# Mutations in a minibinder against a Pandoraea histidine kinase

Target, a histidine kinase from Pandoraea (possibly a single domain): MEADRESGTSISASALRRRAATRQTDRSLPVVQGEVALARICAAMHERWQVDVTMRHETIFFEARDLDTCSIRQSTGTLIERCMRAVDDEGAVRALTMNLMLCRRGFLFGTRGPLLVLHRYVAPWETFETCMDAIHDFLHVSDRVKRVVMSS

Starting minibinder: MFLEKLIEIIRNMPALTEEEKEELVKALRENPPDEEEGPDLFEEAAKGSLRAFNELGAILNDLAAATGDKELREKIFDAFLDKAATIR

Co-folded model of the target and the binder:
Amino acid sequence: MEADRESGTSISASALRRRAATRQTDRSLPVVQGEVALARICAAMHERWQVDVTMRHETIFFEARDLDTCSIRQSTGTLIERCMRAVDDEGAVRALTMNLMLCRRGFLFGTRGPLLVLHRYVAPWETFETCMDAIHDFLHVSDRVKRVVMSS
Amino acid sequence: MFLEKLIEIIRNMPALTEEEKEELVKALRENPPDEEEGPDLFEEAAKGSLRAFNELGAILNDLAAATGDKELREKIFDAFLDKAATIR
Repeated sequence: MEADRESGTSISASALRRRAATRQTDRSLPVVQGEVALARICAAMHERWQVDVTMRHETIFFEARDLDTCSIRQSTGTLIERCMRAVDDEGAVRALTMNLMLCRRGFLFGTRGPLLVLHRYVAPWETFETCMDAIHDFLHVSDRVKRVVMSS
Repeated sequence: MFLEKLIEIIRNMPALTEEEKEELVKALRENPPDEEEGPDLFEEAAKGSLRAFNELGAILNDLAAATGDKELREKIFDAFLDKAATIR
């Protein structure tokens, strides 16, 4: 049996978002594995690290120490992000300079509009515990990285 | 000269145990990096160049990765970030 009704919203599902990867196909049927994995991640973050997390539209949201918005979402893998503040050209150059070291630990700076965004990707074949380790590492490393790129 | 300066940096890293320092020095001597081209990275890093500091950090990180000791690699990365945060 088809678990989801094929709906008009699914026609654009495979291609066109900011990321051009994922779209909700049916408002009544969730993405079962994705939602279960995100629910596990939410619960583990709260239980292990007492992080106050919320989940909306298949995305986990939480705040960093300095109130930067962080998010975790899944599609073909797990993407962990921290939105930082707008930067001038000097700050952008510092972020690009840091990418040399950051890529060696799976981090990368990019931009979203005027904002500097730190990214970390976890491949879909990795275990749940590897994903949790990556999130934990992101929580600590991102604070340190922000201090390098932005004056404290 | 380049090798000797790297050994000195490793020996002066307070975040590493003496055992970890010896592990890195051994790895360095067994697999010395290629000679660096261009300006002296140590001099540029001492002058406060984040770029030069990052290049040195990348070299040390790759060396630690070659040991196969994941905890050591993470310690090197973390120590580098803490130090880099002091660069204007």

All structures and binding effects described here were computed, and none was measured.

Mutant 1. Arginine in place of the binder's Ala58, with valine in place of Phe80, was predicted to weaken binding greatly. Ala58 had rested against the target's Leu100 and Arg104, while Phe80 grazed its Met101. The mutant had no reliable pose, but a long, positive side chain beside Arg104 could have caused crowding and repulsion. The starting design remained the current lead.

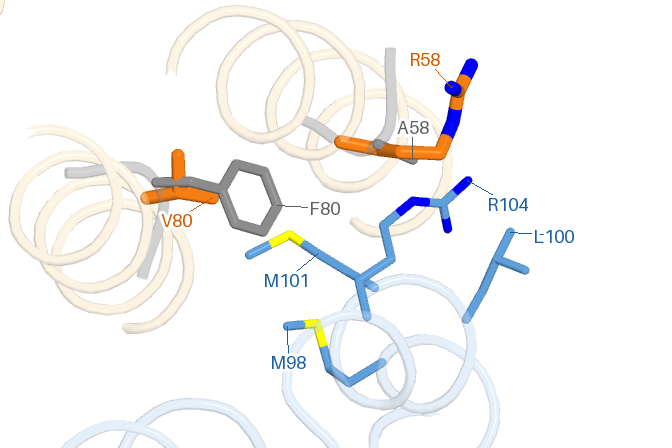
Arginine for Ala58 and valine for Phe80 near the target's Met98, Leu100, Met101 and Arg104, with old side chains gray, new ones orange and target residues blue. Only one of the repeated predictions is pictured each time, with dashes for its possible hydrogen bonds; the text follows the consensus of the predictions, so the two can differ.

Mutant 2. With alanine in place of Asn54 and tyrosine in place of Glu74, predicted affinity increased. Asn54 had packed against the target's Met98 and Met101, whereas alanine only brushed these, Thr97 and Leu100. Tyr74 lay against the target's Arg105, as glutamate had. The binder's Leu81 also gained Met101, and its Leu50 lost Val148. Removing an amide from greasy surroundings may have helped, as may laying a ring against arginine. Both mutations were carried forward.

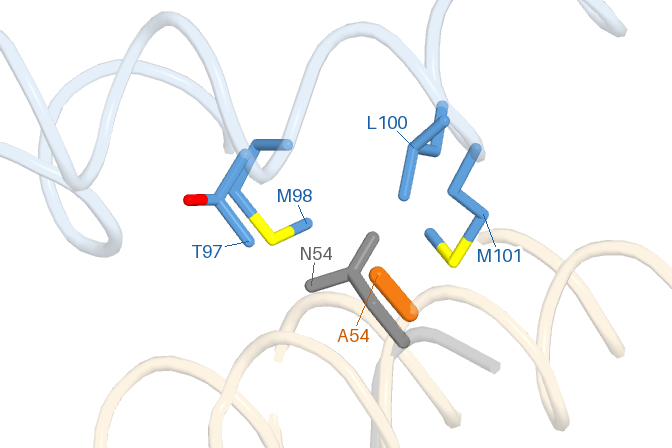
Alanine for Asn54, with the target's Thr97, Met98, Leu100 and Met101.

Mutant 3. Methionine in place of Lys70 and isoleucine in place of Asp82 sharply decreased predicted affinity. Lys70 had no lasting target contact, but Asp82 had formed a salt bridge with the target's Arg144, which isoleucine cannot do. That loss seemed the likelier cause, although the complex could not be modelled with confidence.

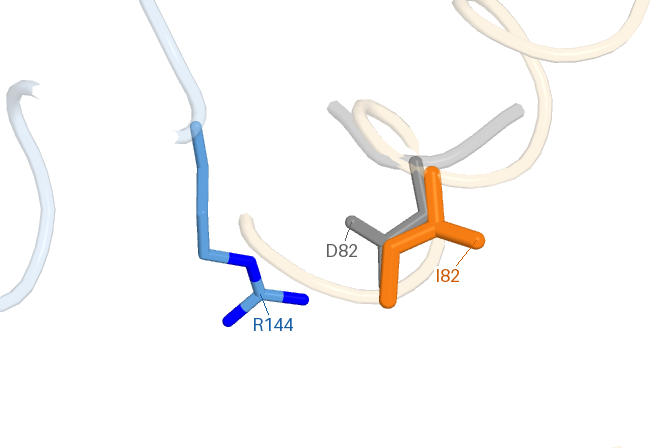
Isoleucine for Asp82, laid onto the earlier pose beside the target's Arg144.

Mutant 4. Phenylalanine in place of Gly57 was predicted to strengthen binding. Glycine had hardly reached the target's Met101, whereas the ring packed against it. Elsewhere, the binder's Ala54 gained Leu100, Phe77 gained Val141 and Phe80 gained Met98, while Leu81 lost Met101. The ring probably filled vacant space beside the flexible methionine, and replacing glycine may also have steadied helix 4. This mutant became the current lead.

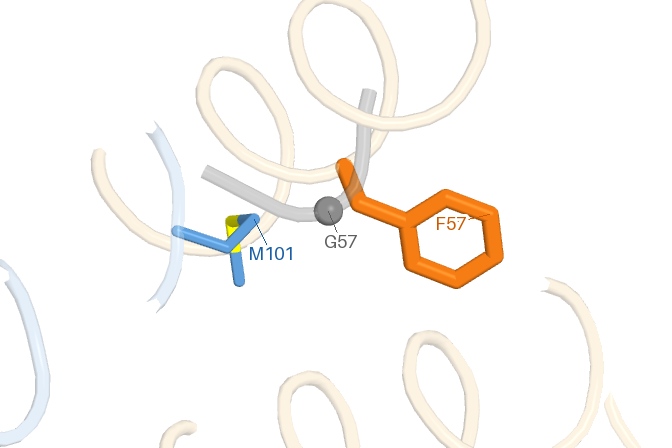
Phenylalanine for Gly57, with the target's Met101.

Mutant 5. Valine in place of Phe57, together with isoleucine in place of Ala58, brought a large decrease in predicted affinity. Val57 still met the target's Met101, and Ile58 added Leu100 and Met101 to alanine's contact with Arg104. However, the binder's Ala54 lost Leu100 and Phe77 lost Val141, both gained when Phe57 arrived. Moving bulk from position 57 to 58 may have spoiled the fit, and side chains branched near the backbone also suit helices less well.

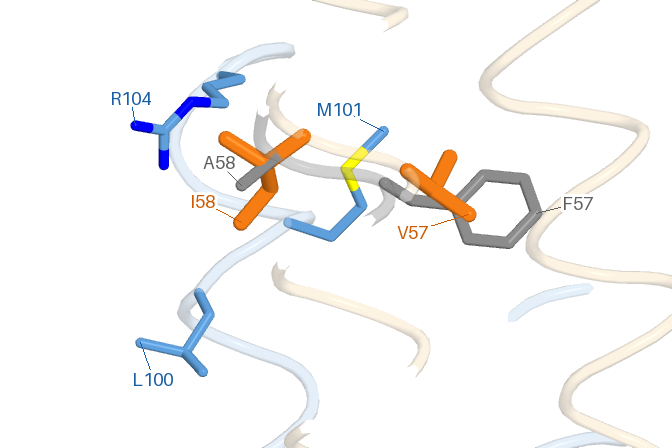
Valine for Phe57 and isoleucine for Ala58, with the target's Leu100, Met101 and Arg104.

Mutant 6. Serine in place of Asp62 and tryptophan in place of Asp82 were predicted to weaken binding severely. The aspartates had formed salt bridges with the target's Arg104 and Arg144, respectively, and neither replacement carried a charge. No dependable pose emerged. As with mutant 3, the result suggested that these arginines needed acidic partners.

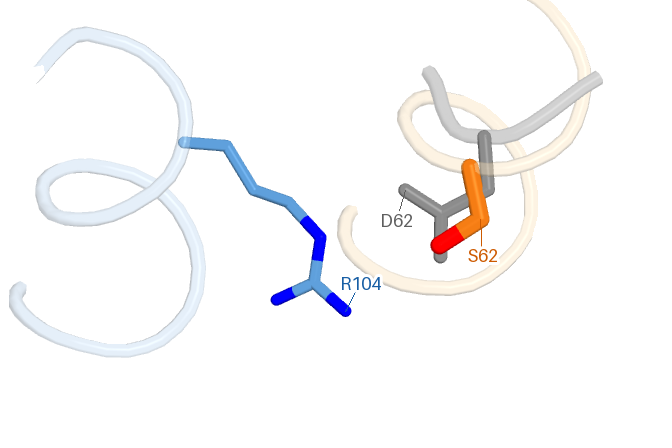
Serine for Asp62, laid onto the earlier pose beside the target's Arg104.

Mutant 7. Alanine in place of Ile9 left predicted affinity essentially unchanged. Neither side chain at this helix 1 position made lasting contact with the target, so there was no direct interaction to lose. The current lead kept Ile9.

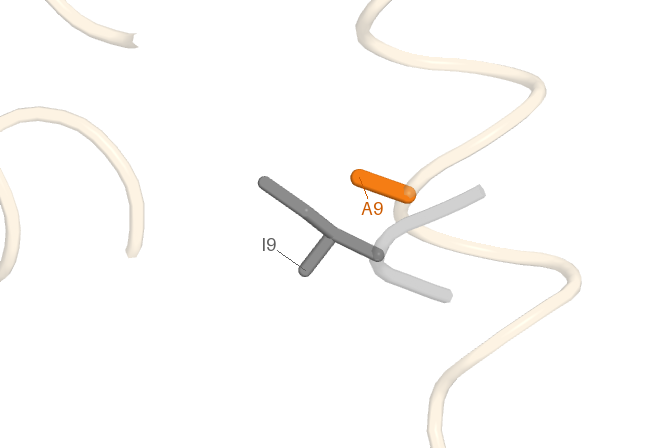
Alanine for Ile9, with no target residue close enough to draw.

Mutant 8. Predicted affinity decreased steeply with arginine in place of Tyr74 and alanine in place of Leu81. Tyr74 had lain against the target's Arg105, and Leu81 against its Arg144, Val145 and Val148. The mutant could not be placed reliably. Arginine would have faced a like charge, and alanine would have left a hydrophobic patch uncovered, so either could have been responsible.

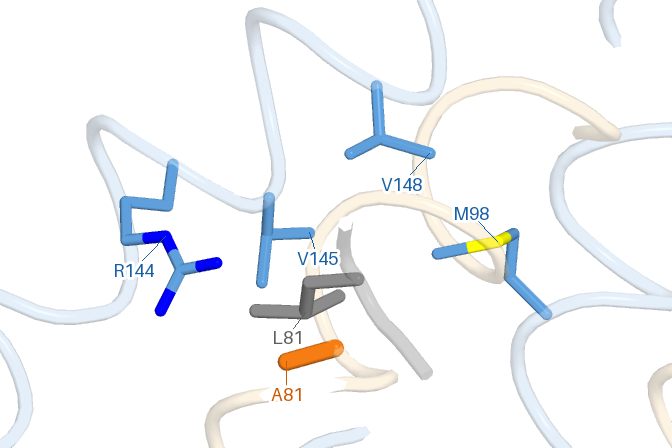
Alanine for Leu81, laid onto the earlier pose near the target's Met98, Arg144, Val145 and Val148.

Mutant 9. Isoleucine in place of Leu50, with serine in place of Ala58, was predicted to weaken binding substantially. Leucine had covered the target's Arg94, Thr97 and Met98, but isoleucine kept only Met98. Ser58 merely skimmed Leu100, Met101 and Arg104, where alanine had packed against Arg104. The binder's Ala84 and Ile87 also lost their backbone hydrogen bonds to Arg94, suggesting that this end of the interface had loosened.

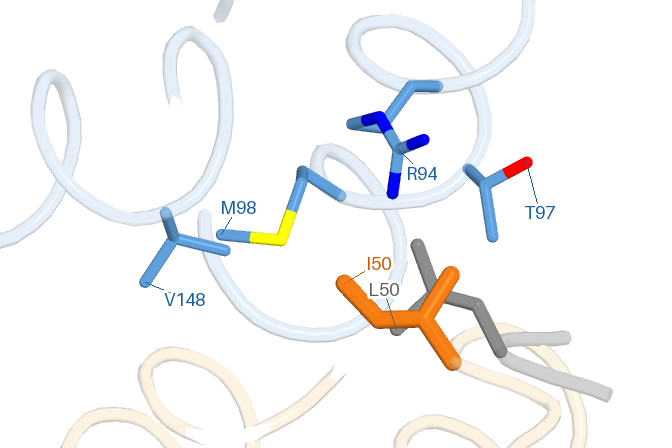
Isoleucine for Leu50, with the target's Arg94, Thr97, Met98 and Val148.

Mutant 10. Isoleucine in place of Phe57 and valine in place of Ala58 decreased predicted affinity markedly. The original residues had packed against the target's Met101 and Arg104, respectively, and the mutant gave no trustworthy pose. As in mutant 5, a ring and a small neighbor apparently fitted here better than two branched side chains.

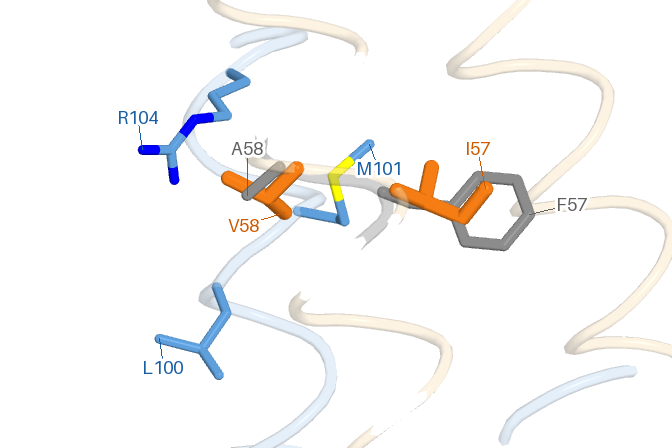
Isoleucine for Phe57 and valine for Ala58, laid onto the earlier pose near the target's Leu100, Met101 and Arg104.

Mutant 11. Proline in place of Leu50 and phenylalanine in place of Leu81 were predicted to weaken binding greatly. The leucines had sat against the target's Arg94, Thr97 and Met98, and its Arg144, Val145 and Val148, respectively. The binder now adopted a different pose, with Pro50 on the target's Pro114 and Phe81 on its Cys83, Arg112 and Val117, plus a backbone hydrogen bond to Arg112. Proline may have distorted helix 4, or the ring may have been too large for the original site.

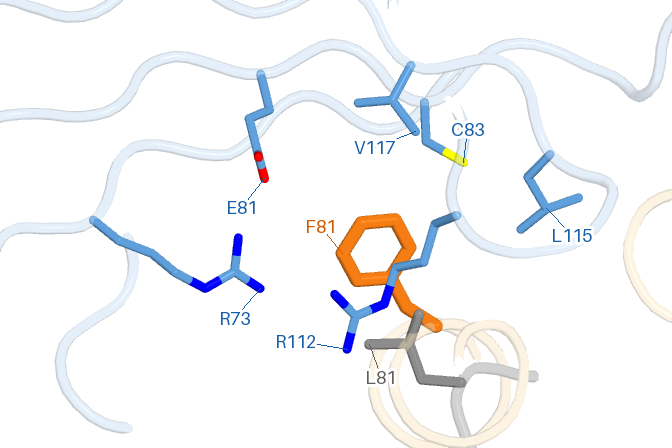
Phenylalanine for Leu81, with the old binder laid onto the new pose near the target's Arg73, Glu81, Cys83, Arg112, Leu115 and Val117.

Mutant 12. With glutamate in place of Tyr74 and glycine in place of Arg88, predicted affinity decreased. The restored glutamate scarcely reached the target's Arg105, despite its opposite charge. Arg88 had only brushed Arg94 and Ser152, and glycine still brushed Arg94. The binder's Phe80 lost Met98 and Met101, and Ala84 lost its hydrogen bond to Arg94, although Leu50 gained Val148 and Phe57 gained Arg104. This was consistent with a benefit from Tyr74, but did not isolate it.

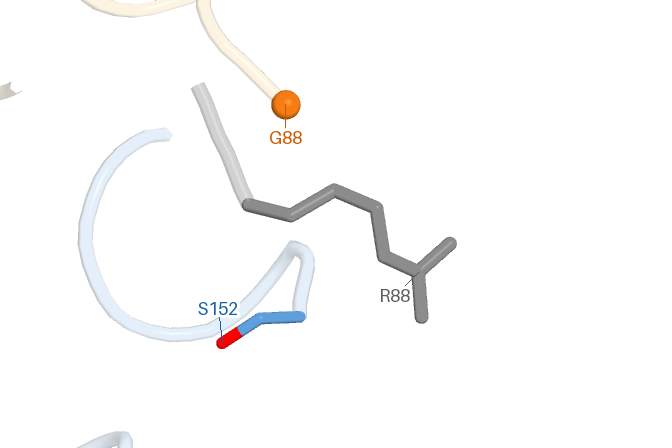
Glycine for Arg88, with the target's Ser152.

Mutant 13. Lysine in place of Phe77 and tyrosine in place of Ala85 produced a large drop in predicted affinity. Phe77 had nestled among the target's Met101, Leu102, Arg105 and Val141, while Ala85 lightly touched Val148 and Ser151. Without a credible pose the cause was uncertain, but lysine would have put a positive charge into a largely hydrophobic site beside an arginine.

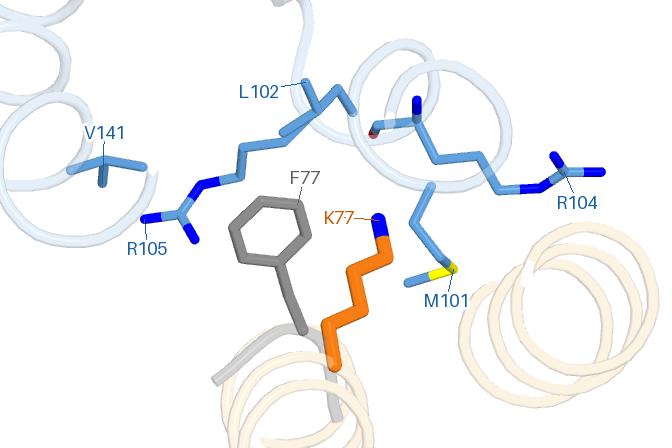
Lysine for Phe77, laid onto the earlier pose near the target's Met101, Leu102, Arg104, Arg105 and Val141.

Mutant 14. Isoleucine in place of Leu50, now with serine in place of Glu55, was predicted to weaken binding considerably. This time Ile50 kept the target's Arg94, Thr97 and Met98, while Ser55 lost glutamate's faint contact with Leu100. The binder's Phe57 gained Arg104, but Phe80 lost Met98 and Met101, and Asp78 lost its backbone hydrogen bond to Arg144. The mutated residues' own contacts hardly explained so large an effect.

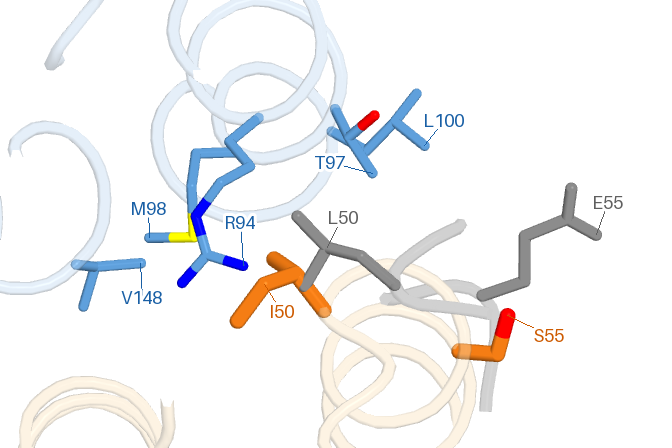
Isoleucine for Leu50 and serine for Glu55, with the target's Arg94, Thr97, Met98, Leu100 and Val148.

Mutant 15. Alanine in place of Ile9, combined with histidine in place of Phe53, was predicted to strengthen binding. Neither position held a steady target contact before or after, though the binder's Glu55 now packed against the target's Leu100. Since Ala9 alone had been neutral, the gain probably came from His53 or the combination, by a route the contacts left unclear. Both mutations entered the current lead.

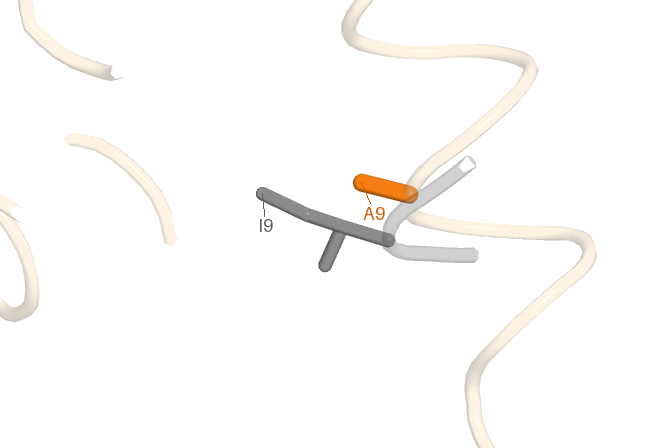
Alanine for Ile9, with no target residue near enough to show.

Mutant 16. Serine in place of Glu23 and glutamate in place of Ala66 made little difference to predicted affinity. Both positions stayed free of persistent target contacts. The binder's Phe57 gained the target's Arg104 while Ala84 lost its hydrogen bond to Arg94, changes that were perhaps minor or offsetting. Neither mutation was kept.

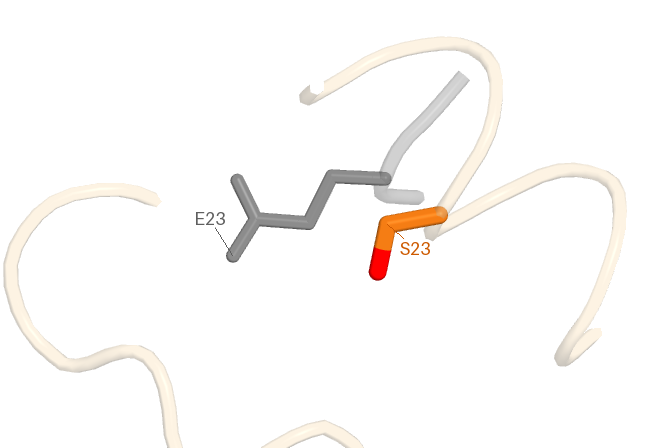
Serine for Glu23, with no target residue within drawing range.

Mutant 17. Predicted affinity held about level with valine in place of Ala84. Valine still packed against the target's Val148 but lacked the backbone hydrogen bond to Arg94. The binder's Glu55 also lost Leu100, and Asp78 lost its salt bridge with Arg105. The larger hydrophobic side chain may have compensated, or those contacts mattered little. The current lead retained alanine.

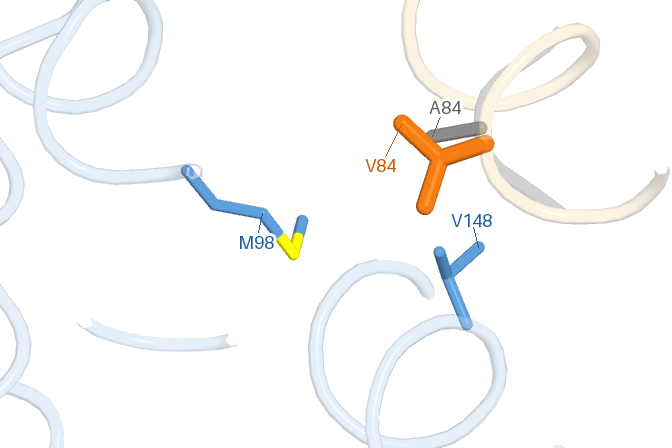
Valine for Ala84, with the target's Met98 and Val148.

Mutant 18. Aspartate in place of Met1 had no appreciable effect on predicted affinity. Neither residue engaged the target steadily, so the added negative charge apparently found no partner. It was not carried forward.

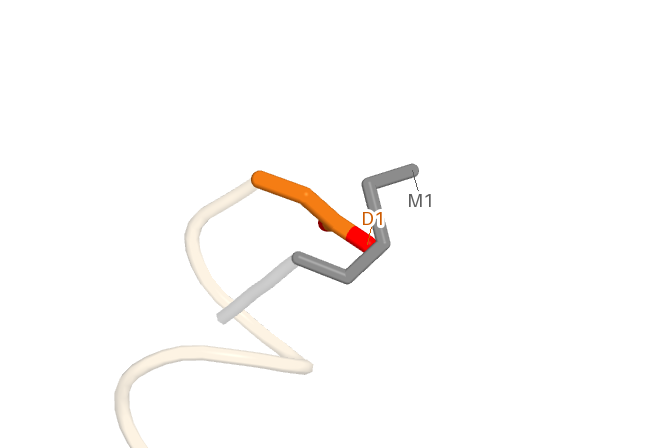
Aspartate for Met1, with no target residue close enough to draw.

The best design was mutant 15, which carried Ala9, His53, Ala54, Phe57 and Tyr74. Its interface was modelled with confidence, and its predicted affinity was far above that of the starting design.

Final sequence: MFLEKLIEAIRNMPALTEEEKEELVKALRENPPDEEEGPDLFEEAAKGSLRAHAELFAILNDLAAATGDKELRYKIFDAFLDKAATIR

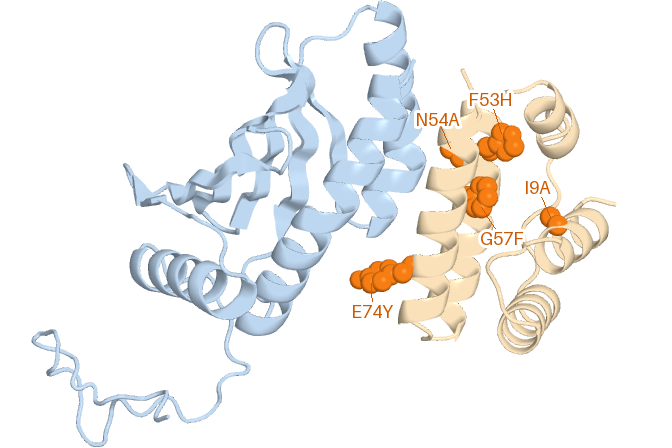
The final complex, with the target pale blue, the binder pale orange and side chains that differ from the start as orange spheres.

Overall, the predictions favored hydrophobic packing from binder helices 4 and 5, flanked by acidic side chains. Phenylalanine at 57, against the target's Met101, was the only mutation to increase predicted affinity alone. The binder's Phe77 met Met101, Leu102, Arg105 and Val141, and its Phe80 covered Met98 and Met101. Leucine was favored at 50, against Arg94, Thr97 and Met98, and at 81, against Arg144 and Val145. Alanine suited 54 and 58, beside Leu100 and Arg104, while 84 accepted alanine or valine against Val148. Histidine at 53 appeared helpful without steady target contact.

For the target's arginines, the predictions favored the binder's Asp62 opposite Arg104, Asp78 opposite Arg105 and Arg144, Asp82 opposite Arg144, and Tyr74 against Arg105. They disfavored removing the charge at 62 or 82, adding positive charge at 58, 74 or 77, placing valine or isoleucine at 57 and 58, and replacing either leucine. All of those mutations came in pairs, so the cost of each alone remained an inference.